# A nanobody against a DUF3224 protein

Our target was a DUF3224 domain-containing protein from Eubacteriales, possibly a single domain of it. The site was a largely hydrophobic patch of strands, bordered by loops rich in methionine and proline.

Target sequence: MVDGKYSIVMQTPMGPVNGTLTLKTDGERLSGILEAMGGRHPFTGGTVRGDECTFTSVFQTPLGKIQLSVKGLIQGDAFRATARTQMGVITALGKRVHSGGQRKG

Starting nanobody: QVQLQESGGGLEQPGGSLRLSCATSGVIFFIRELGWYRQAPGKQRELVATFLSGGRIEYADFVEGRFTISRDNAKNTVYLQMNGLRPEDTAVYYCHAAFRFSTTGRRYDYWGQGTQVTVSS

Folding the sequences together gives this model.
């Protein structure tokens, strides 16, 4: 089951970026929200098969259509993903955020 | 879509300070360069300061330590703190982002509308 919230680090050309990824499934359909760099980036139309997640999209920009292909893998609490576009590749590593309140004593 | 919106320009006296801001939006995760250029009347557009891939910062020689570039990834904003202003700093300052399409190898540059900085003589 891939549903949940993940604390991730994305490796961008400008350096590492922290983010929060929330994933939700409905059967084999995948949706989610990436919160990073002061923004919220929702997506729908992804696919989940077991521990593997995929999402593809086309963004309209002033530079033309940007194709995005994301492939992710969740193994236990570990999250790994690669996002590929015509502008480059971003990798992400992360870990499931477990609920249960503050760890502080 | 990538949008660059500058603010913070204005009129200052020599020795004064200004802080420029550039809000960025869109596909900013793939930006390879993000920074500031300027263009004075009758002159070519020139680099002021920029972040490069790998997080390095480059300043033009004429900055001479007077300007500092910074960014706030949480607010998706890049700043240029300008101190010790001189009349020669009078120009339109442009926020700049650079991208590269891996499928074609082409580099693309994206520019804001610019903000005027005027330093009285």
């Amino acid at each position: 089951m891939v549903d949940g919230k993940y604390s991730i680090v994305m490796q961008t050309p400008m350096g590492p970026v922290n983010g929060t990824l929330t994933l939700k499934t409905d059967g084999e359909r995948l949706s989610g929200i990436l919160e990073a760099m002061g923004g919220r980036h929702p997506f729908t139309g992804g696919t989940v098969r077991g521990d593997e997640c995929t999402f593809t999209s086309v963004f309209q920009t002033p530079l033309g259509k940007i194709q995005l292909s994301v492939k992710g893998l969740i193994q236990g609490d570990a999250f790994r993903a690669t996002a590929r576009t015509q502008m480059g590749v971003i990798t992400a590593l992360g870990k499931r955020v477990h609920s249960g309140g503050q760890r502080k004593g | 879509q990538v949008q660059l919106q500058e603010s913070g320009g204005g009129l200052e006296q020599p020795g004064g300070s200004l802080r420029l801001s550039c809000a960025t939006s869109g596909v900013i995760f793939f930006i390879r360069e993000l920074g500031w250029y300027r263009q004075a009347p009758g002159k070519q557009r020139e680099l002021v300061a920029t972040f490069l891939s790998g997080g390095r910062i480059e300043y033009a020689d004429f900055v001479e330590g007077r300007f500092t570039i910074s960014r706030d990834n949480a607010k998706n904003t890049v700043y240029l703190q300008m101190n010790g202003l001189r009349p020669e700093d009078t120009a339109v300052y442009y926020c700049h982002a650079a991208f590269r399409f891996s499928t074609t190898g082409r580099r693309y540059d994206y520019w804001g509308q610019g903000t005027q900085v005027t330093v009285s003589s």

All structures and outcomes were computed, with nothing measured experimentally. Numbering is sequential along each chain, without an antibody scheme. A script chose the nanobody's edits, and each mutant was compared with the best design so far, which I'll call the reference.

## CDR1 and the hydrophobic patch

We began with phenylalanine 29 to alanine and phenylalanine 101 to serine. Predicted affinity was lower than the reference's. Phe29 had nestled among the target's Met10, Leu34, Ala36, Met37, His41 and Ile90, while Phe101 lay against its Leu63, Ile66, Gln86 and Met87. Stripping both rings probably cost hydrophobic packing, and no reliable pose emerged.

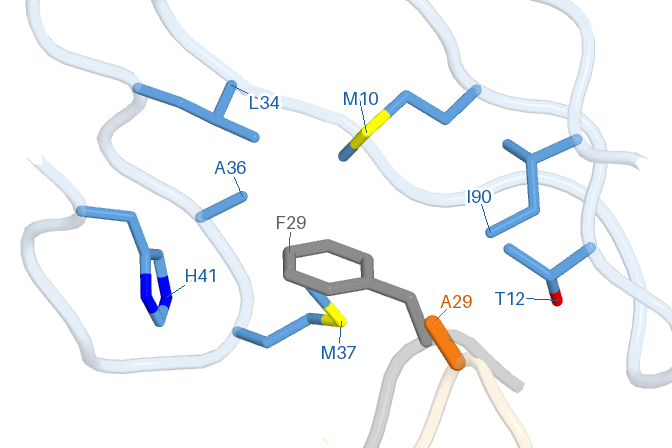
Phenylalanine 29 to alanine near Met10, Leu34 and Ile90, with the old side chain gray, the new orange and target residues blue. Here and below, any dashes link polar atoms that lie close in one sampled model; the discussion ignores those that don't recur across predictions.

Next came isoleucine 28 to methionine with arginine 32 to asparagine. The modelled interaction suffered. Ile28 had touched the target's Met37, and Arg32 its Pro13. Asparagine may have been too short, but the mutant's placement was too uncertain to say.

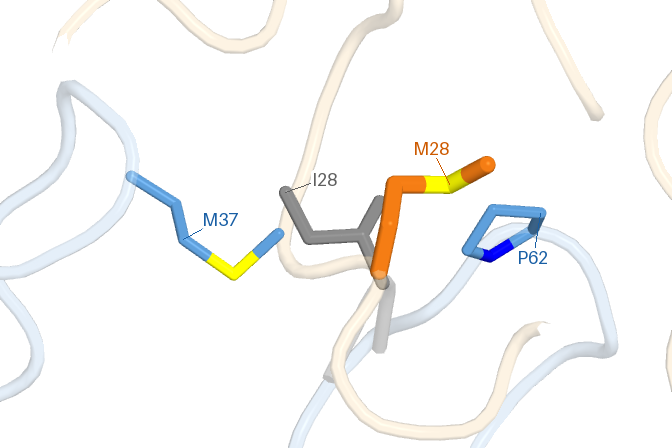
Isoleucine 28 to methionine, with the target's Met37 and Pro62.

Phenylalanine 30 to tyrosine, with phenylalanine 99 to valine, hurt predicted binding. Both rings had rested on the target's Met87, and Phe30 also on its Thr85, Gly88 and Ile90. The pose became doubtful, perhaps from burying a hydroxyl, perhaps from shrinking residue 99.

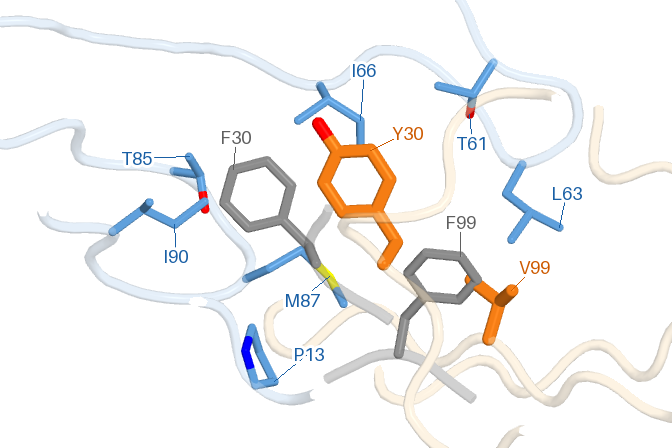
Phenylalanine 30 to tyrosine and phenylalanine 99 to valine, around the target's Thr85, Met87 and Ile90.

Together, arginine 32 to serine and glutamate 33 to aspartate were a computed setback. Both shortened side chains, one beside the target's Pro13, the other only grazing its Met14. No dependable complex formed, again with the nanobody's Arg32 missing.

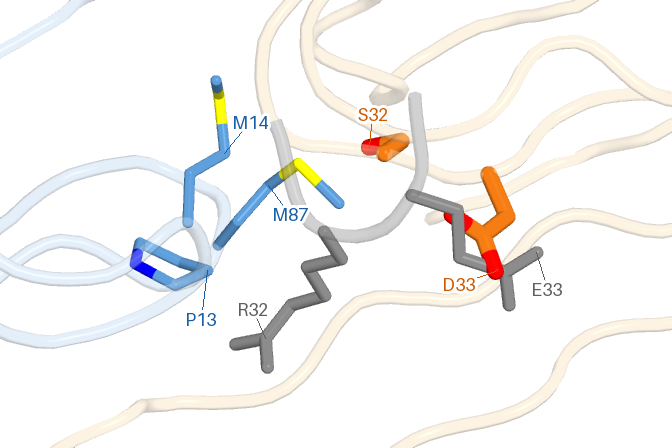
Arginine 32 to serine and glutamate 33 to aspartate, near the target's Pro13, Met14 and Met87.

With phenylalanine 30 to isoleucine and glycine 55 to tyrosine, the modelled association seemed to deteriorate. Isoleucine lacks the flat ring that had covered the target's Gly88, and tyrosine added bulk near its Met14. Either might have unsettled the pose.

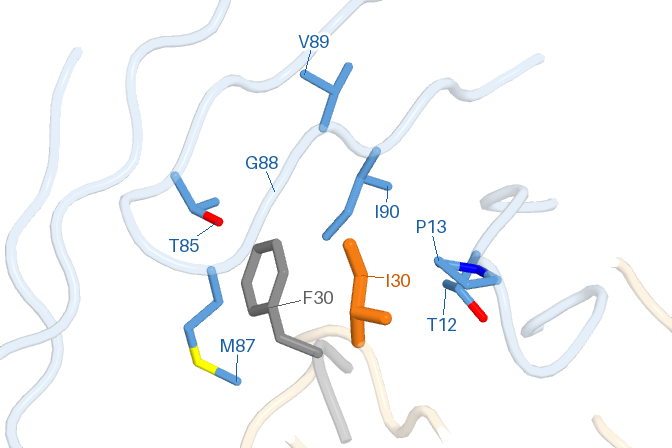
Phenylalanine 30 to isoleucine, facing the target's Thr85, Gly88 and Ile90.

Phenylalanine 29 to serine with phenylalanine 51 to alanine gave a weaker predicted binder. One ring had filled the hollow by the target's Met10, and the other had met its Met14. Small replacements presumably left both exposed, and the nanobody could not be placed reliably.

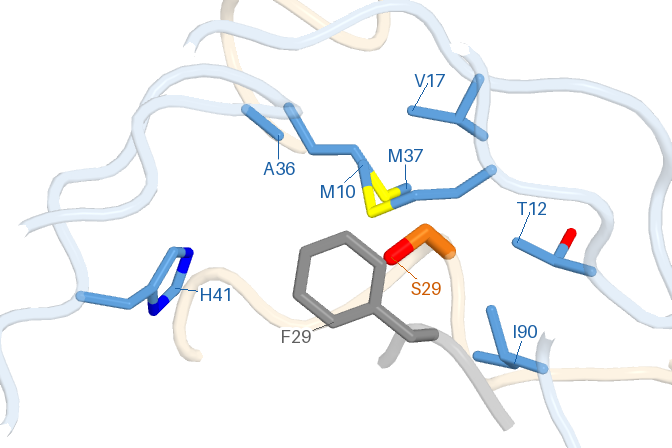
Phenylalanine 29 to serine, laid onto the earlier pose beside the target's Met10, Met37 and Ile90.

## CDR3 and the Pro62–Leu63 loop

Then came serine 53 to threonine and tyrosine 110 to valine. Predicted affinity was higher, making this the reference. Serine had only brushed the target's Pro13, whereas threonine, with its extra methyl, packed against it. Valine kept tyrosine's contact with the target's Pro62 but lost Leu63. The nanobody's Asn76 also gained a hydrogen bond to the target's Met37 backbone, so the credit was hard to assign.

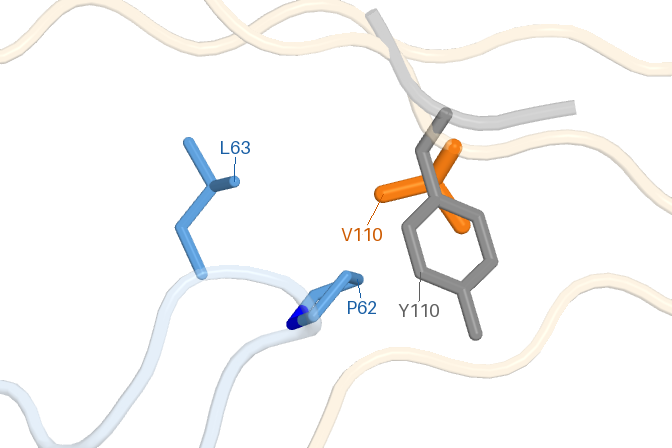
Tyrosine 110 to valine, beside the target's Pro62 and Leu63.

We moved to phenylalanine 101 to isoleucine and tyrosine 108 to tryptophan. The computed interaction benefited, and both edits joined the reference. Tyr108 had reached just the target's Leu63, while tryptophan spread across Thr61, Pro62, Leu63, Ile66 and Met87. Ile101 kept only the target's Gln86, so the broad indole plausibly took over surface that Phe101 had covered. The nanobody's Arg106 now met the target's Leu63, and Val110 let go of Pro62.

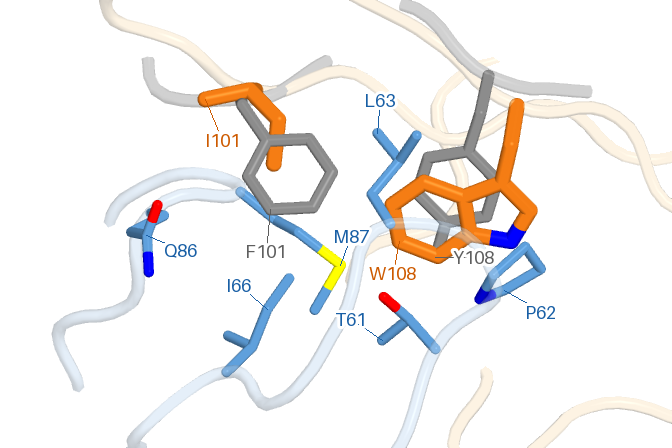
Tyrosine 108 to tryptophan and phenylalanine 101 to isoleucine, with the target's Pro62, Leu63, Ile66 and Gln86.

## CDR1, CDR2 and the Pro13–Met14 loop

Phenylalanine 30 to leucine, with glycine 55 to valine, hurt predicted binding badly. No trustworthy pose remained. Leucine may have fitted the target's Gly88 and Ile90 less well than a ring, though valine also stiffened CDR2 near its Met14.

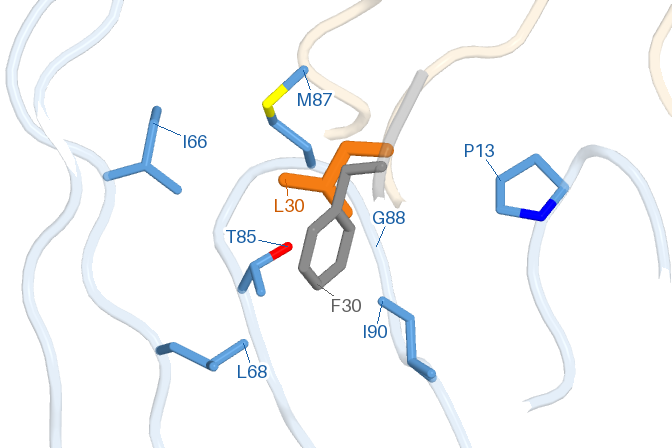
Phenylalanine 30 to leucine, near the target's Met87, Gly88 and Ile90.

Introduced together, isoleucine 31 to histidine and glycine 54 to threonine were a large computed setback. Ile31 had leaned on the target's Met14, and Gly54 had formed a backbone hydrogen bond with its Pro13. A more polar ring or a branched residue in the turn could explain why the model lost its footing.

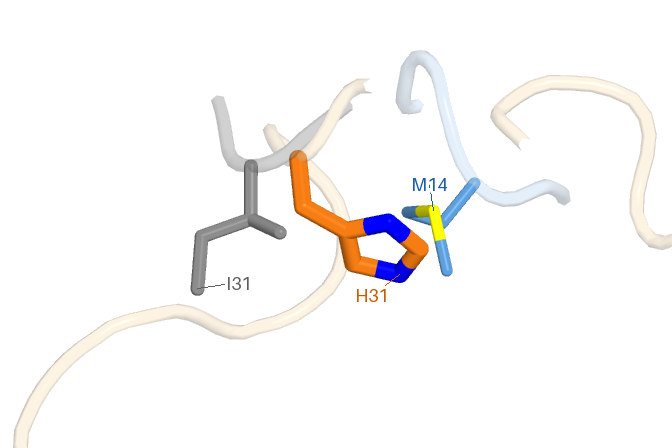
Isoleucine 31 to histidine, laid onto the earlier pose next to the target's Met14.

With phenylalanine 30 to isoleucine and serine 102 to valine, the modelled association deteriorated sharply, leaving no convincing pose. The ring over the target's Gly88 was gone again, as was the hydroxyl of Ser102, whose backbone had paired with the target's Gln86. Either loss could have mattered.

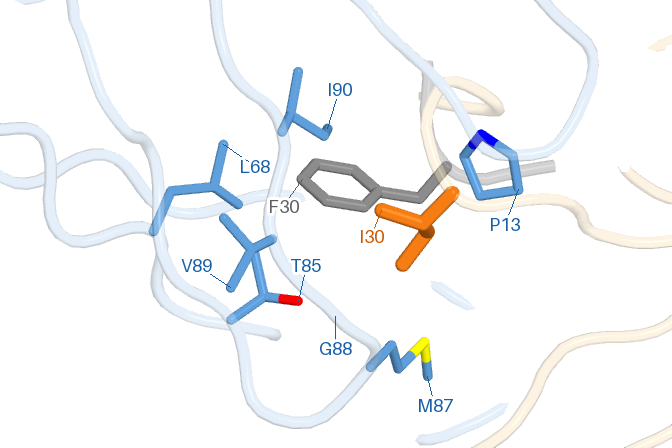
Phenylalanine 30 to isoleucine, among the target's Leu68, Gly88 and Ile90.

Glycine 55 to methionine with tryptophan 108 to leucine made a weaker predicted binder. Methionine picked up the target's Gly15, but leucine kept only Leu63 from tryptophan's wide footprint, and the nanobody's Arg106 lost that same partner. Reduced coverage was the likeliest cause.

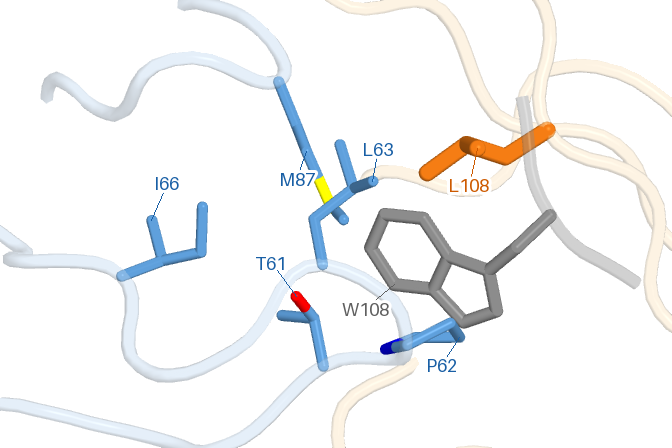
Tryptophan 108 to leucine, with the target's Thr61, Pro62, Leu63, Ile66 and Met87.

For phenylalanine 30 to valine and threonine 53 to tyrosine, predicted affinity was far lower and the pose unresolved. Valine probably underfilled the space by the target's Ile90, while tyrosine may have crowded its Pro13.

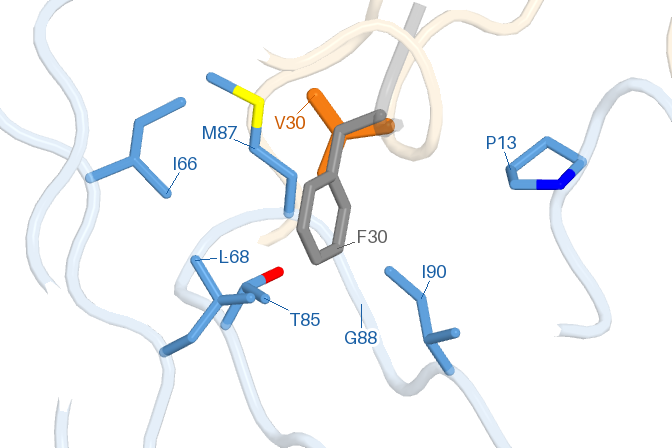
Phenylalanine 30 to valine, opposite the target's Thr85, Gly88 and Ile90.

With glycine 54 to aspartate and arginine 106 to aspartate, the computed interaction suffered greatly. The original residues had engaged the target's Pro13 backbone and Leu63, respectively. Carboxylates are costly to bury against nonpolar surfaces, which might explain the lack of a credible pose.

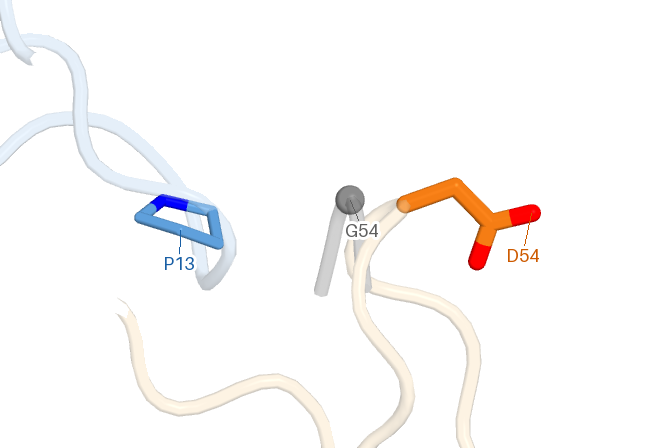
Glycine 54 to aspartate, laid onto the earlier pose by the target's Pro13.

## Around the target's Gln86 and Met87

Serine 102 to glutamate, with tryptophan 108 to aspartate, severely hurt predicted binding. One charge arrived at the backbone pairing with the target's Gln86, and another replaced the indole on its Leu63 and Ile66. Both were probably poor matches, and the model settled on no clear arrangement.

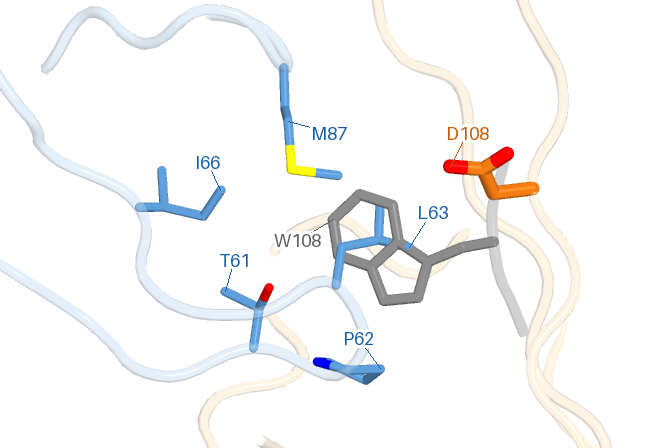
Tryptophan 108 to aspartate, facing the target's Pro62, Leu63 and Ile66.

Isoleucine 28 to leucine, serine 102 to threonine and valine 110 to tyrosine were together a computed improvement, and became the reference. Threonine kept the backbone pairing with the target's Gln86, added a further hydrogen bond to that backbone, and packed against Met87. Leu28 loosened its hold on the target's Met37, and the restored Tyr110 merely skimmed Pro62. Threonine looked the likeliest contributor, though it was never tested alone.

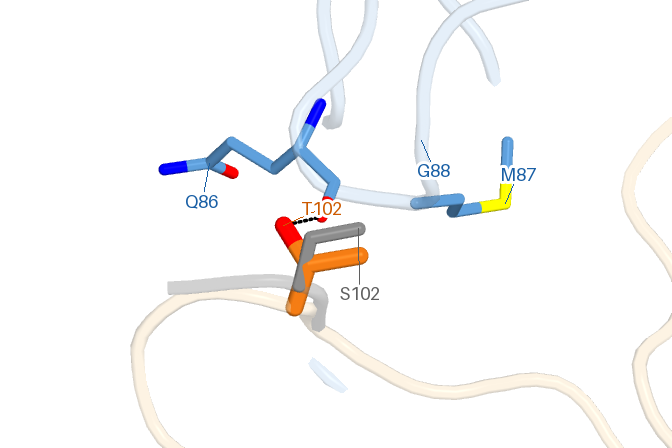
Serine 102 to threonine, alongside the target's Gln86, Met87 and Gly88.

With glycine 54 to arginine and arginine 100 to lysine, the modelled association seemed to hold, and the reference stayed. Arg54 preserved the backbone bond to the target's Pro13, so glycine was evidently not essential there. Lys100, like arginine, hardly reached the target's Gln86 and Met87. The nanobody's Arg32 lost a hydrogen bond to the Met87 backbone without apparent net cost.

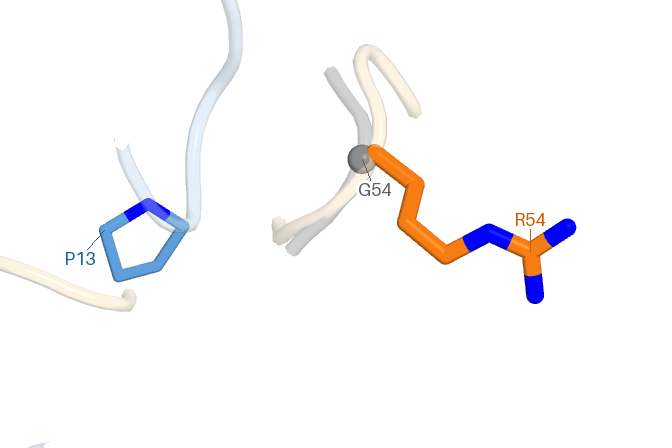
Glycine 54 to arginine, next to the target's Pro13.

## The whole interface

The best design carried Leu28, Thr53, Ile101, Thr102 and Trp108, with position 110 back at tyrosine. Its predicted binding was far better than the start's, and its interface was modelled with confidence.

Final nanobody: QVQLQESGGGLEQPGGSLRLSCATSGVLFFIRELGWYRQAPGKQRELVATFLTGGRIEYADFVEGRFTISRDNAKNTVYLQMNGLRPEDTAVYYCHAAFRITTTGRRWDYWGQGTQVTVSS

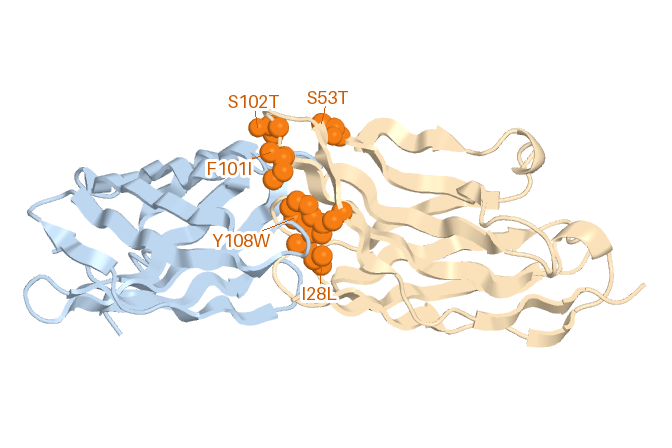
The final complex, target pale blue and nanobody pale orange, with side chains that differ from the start as orange spheres.

So what did this target want? The predictions favored broad aromatic coverage: the nanobody's Phe29 by the target's Met10 and Leu34, Phe30 over its Gly88 and Ile90, and Trp108 across its Pro62, Leu63 and Ile66. Nonpolar Ile31 and Phe51 met the target's Met14, and Phe99 its Met87.

Around that core, they favored threonine at nanobody positions 53 and 102, a long arginine at 32, and hydrogen bonds to the target's backbone: Gly54 to Pro13, Ala74 to Gly38, Asn76 to Met37, Arg32 to Met87 and Thr102 to Gln86.

They argued against shrinking those key rings, replacing Phe30 even with tyrosine, or putting acidic side chains against the hydrophobic loops. Because edits always came in combination, each single-position preference remained an inference.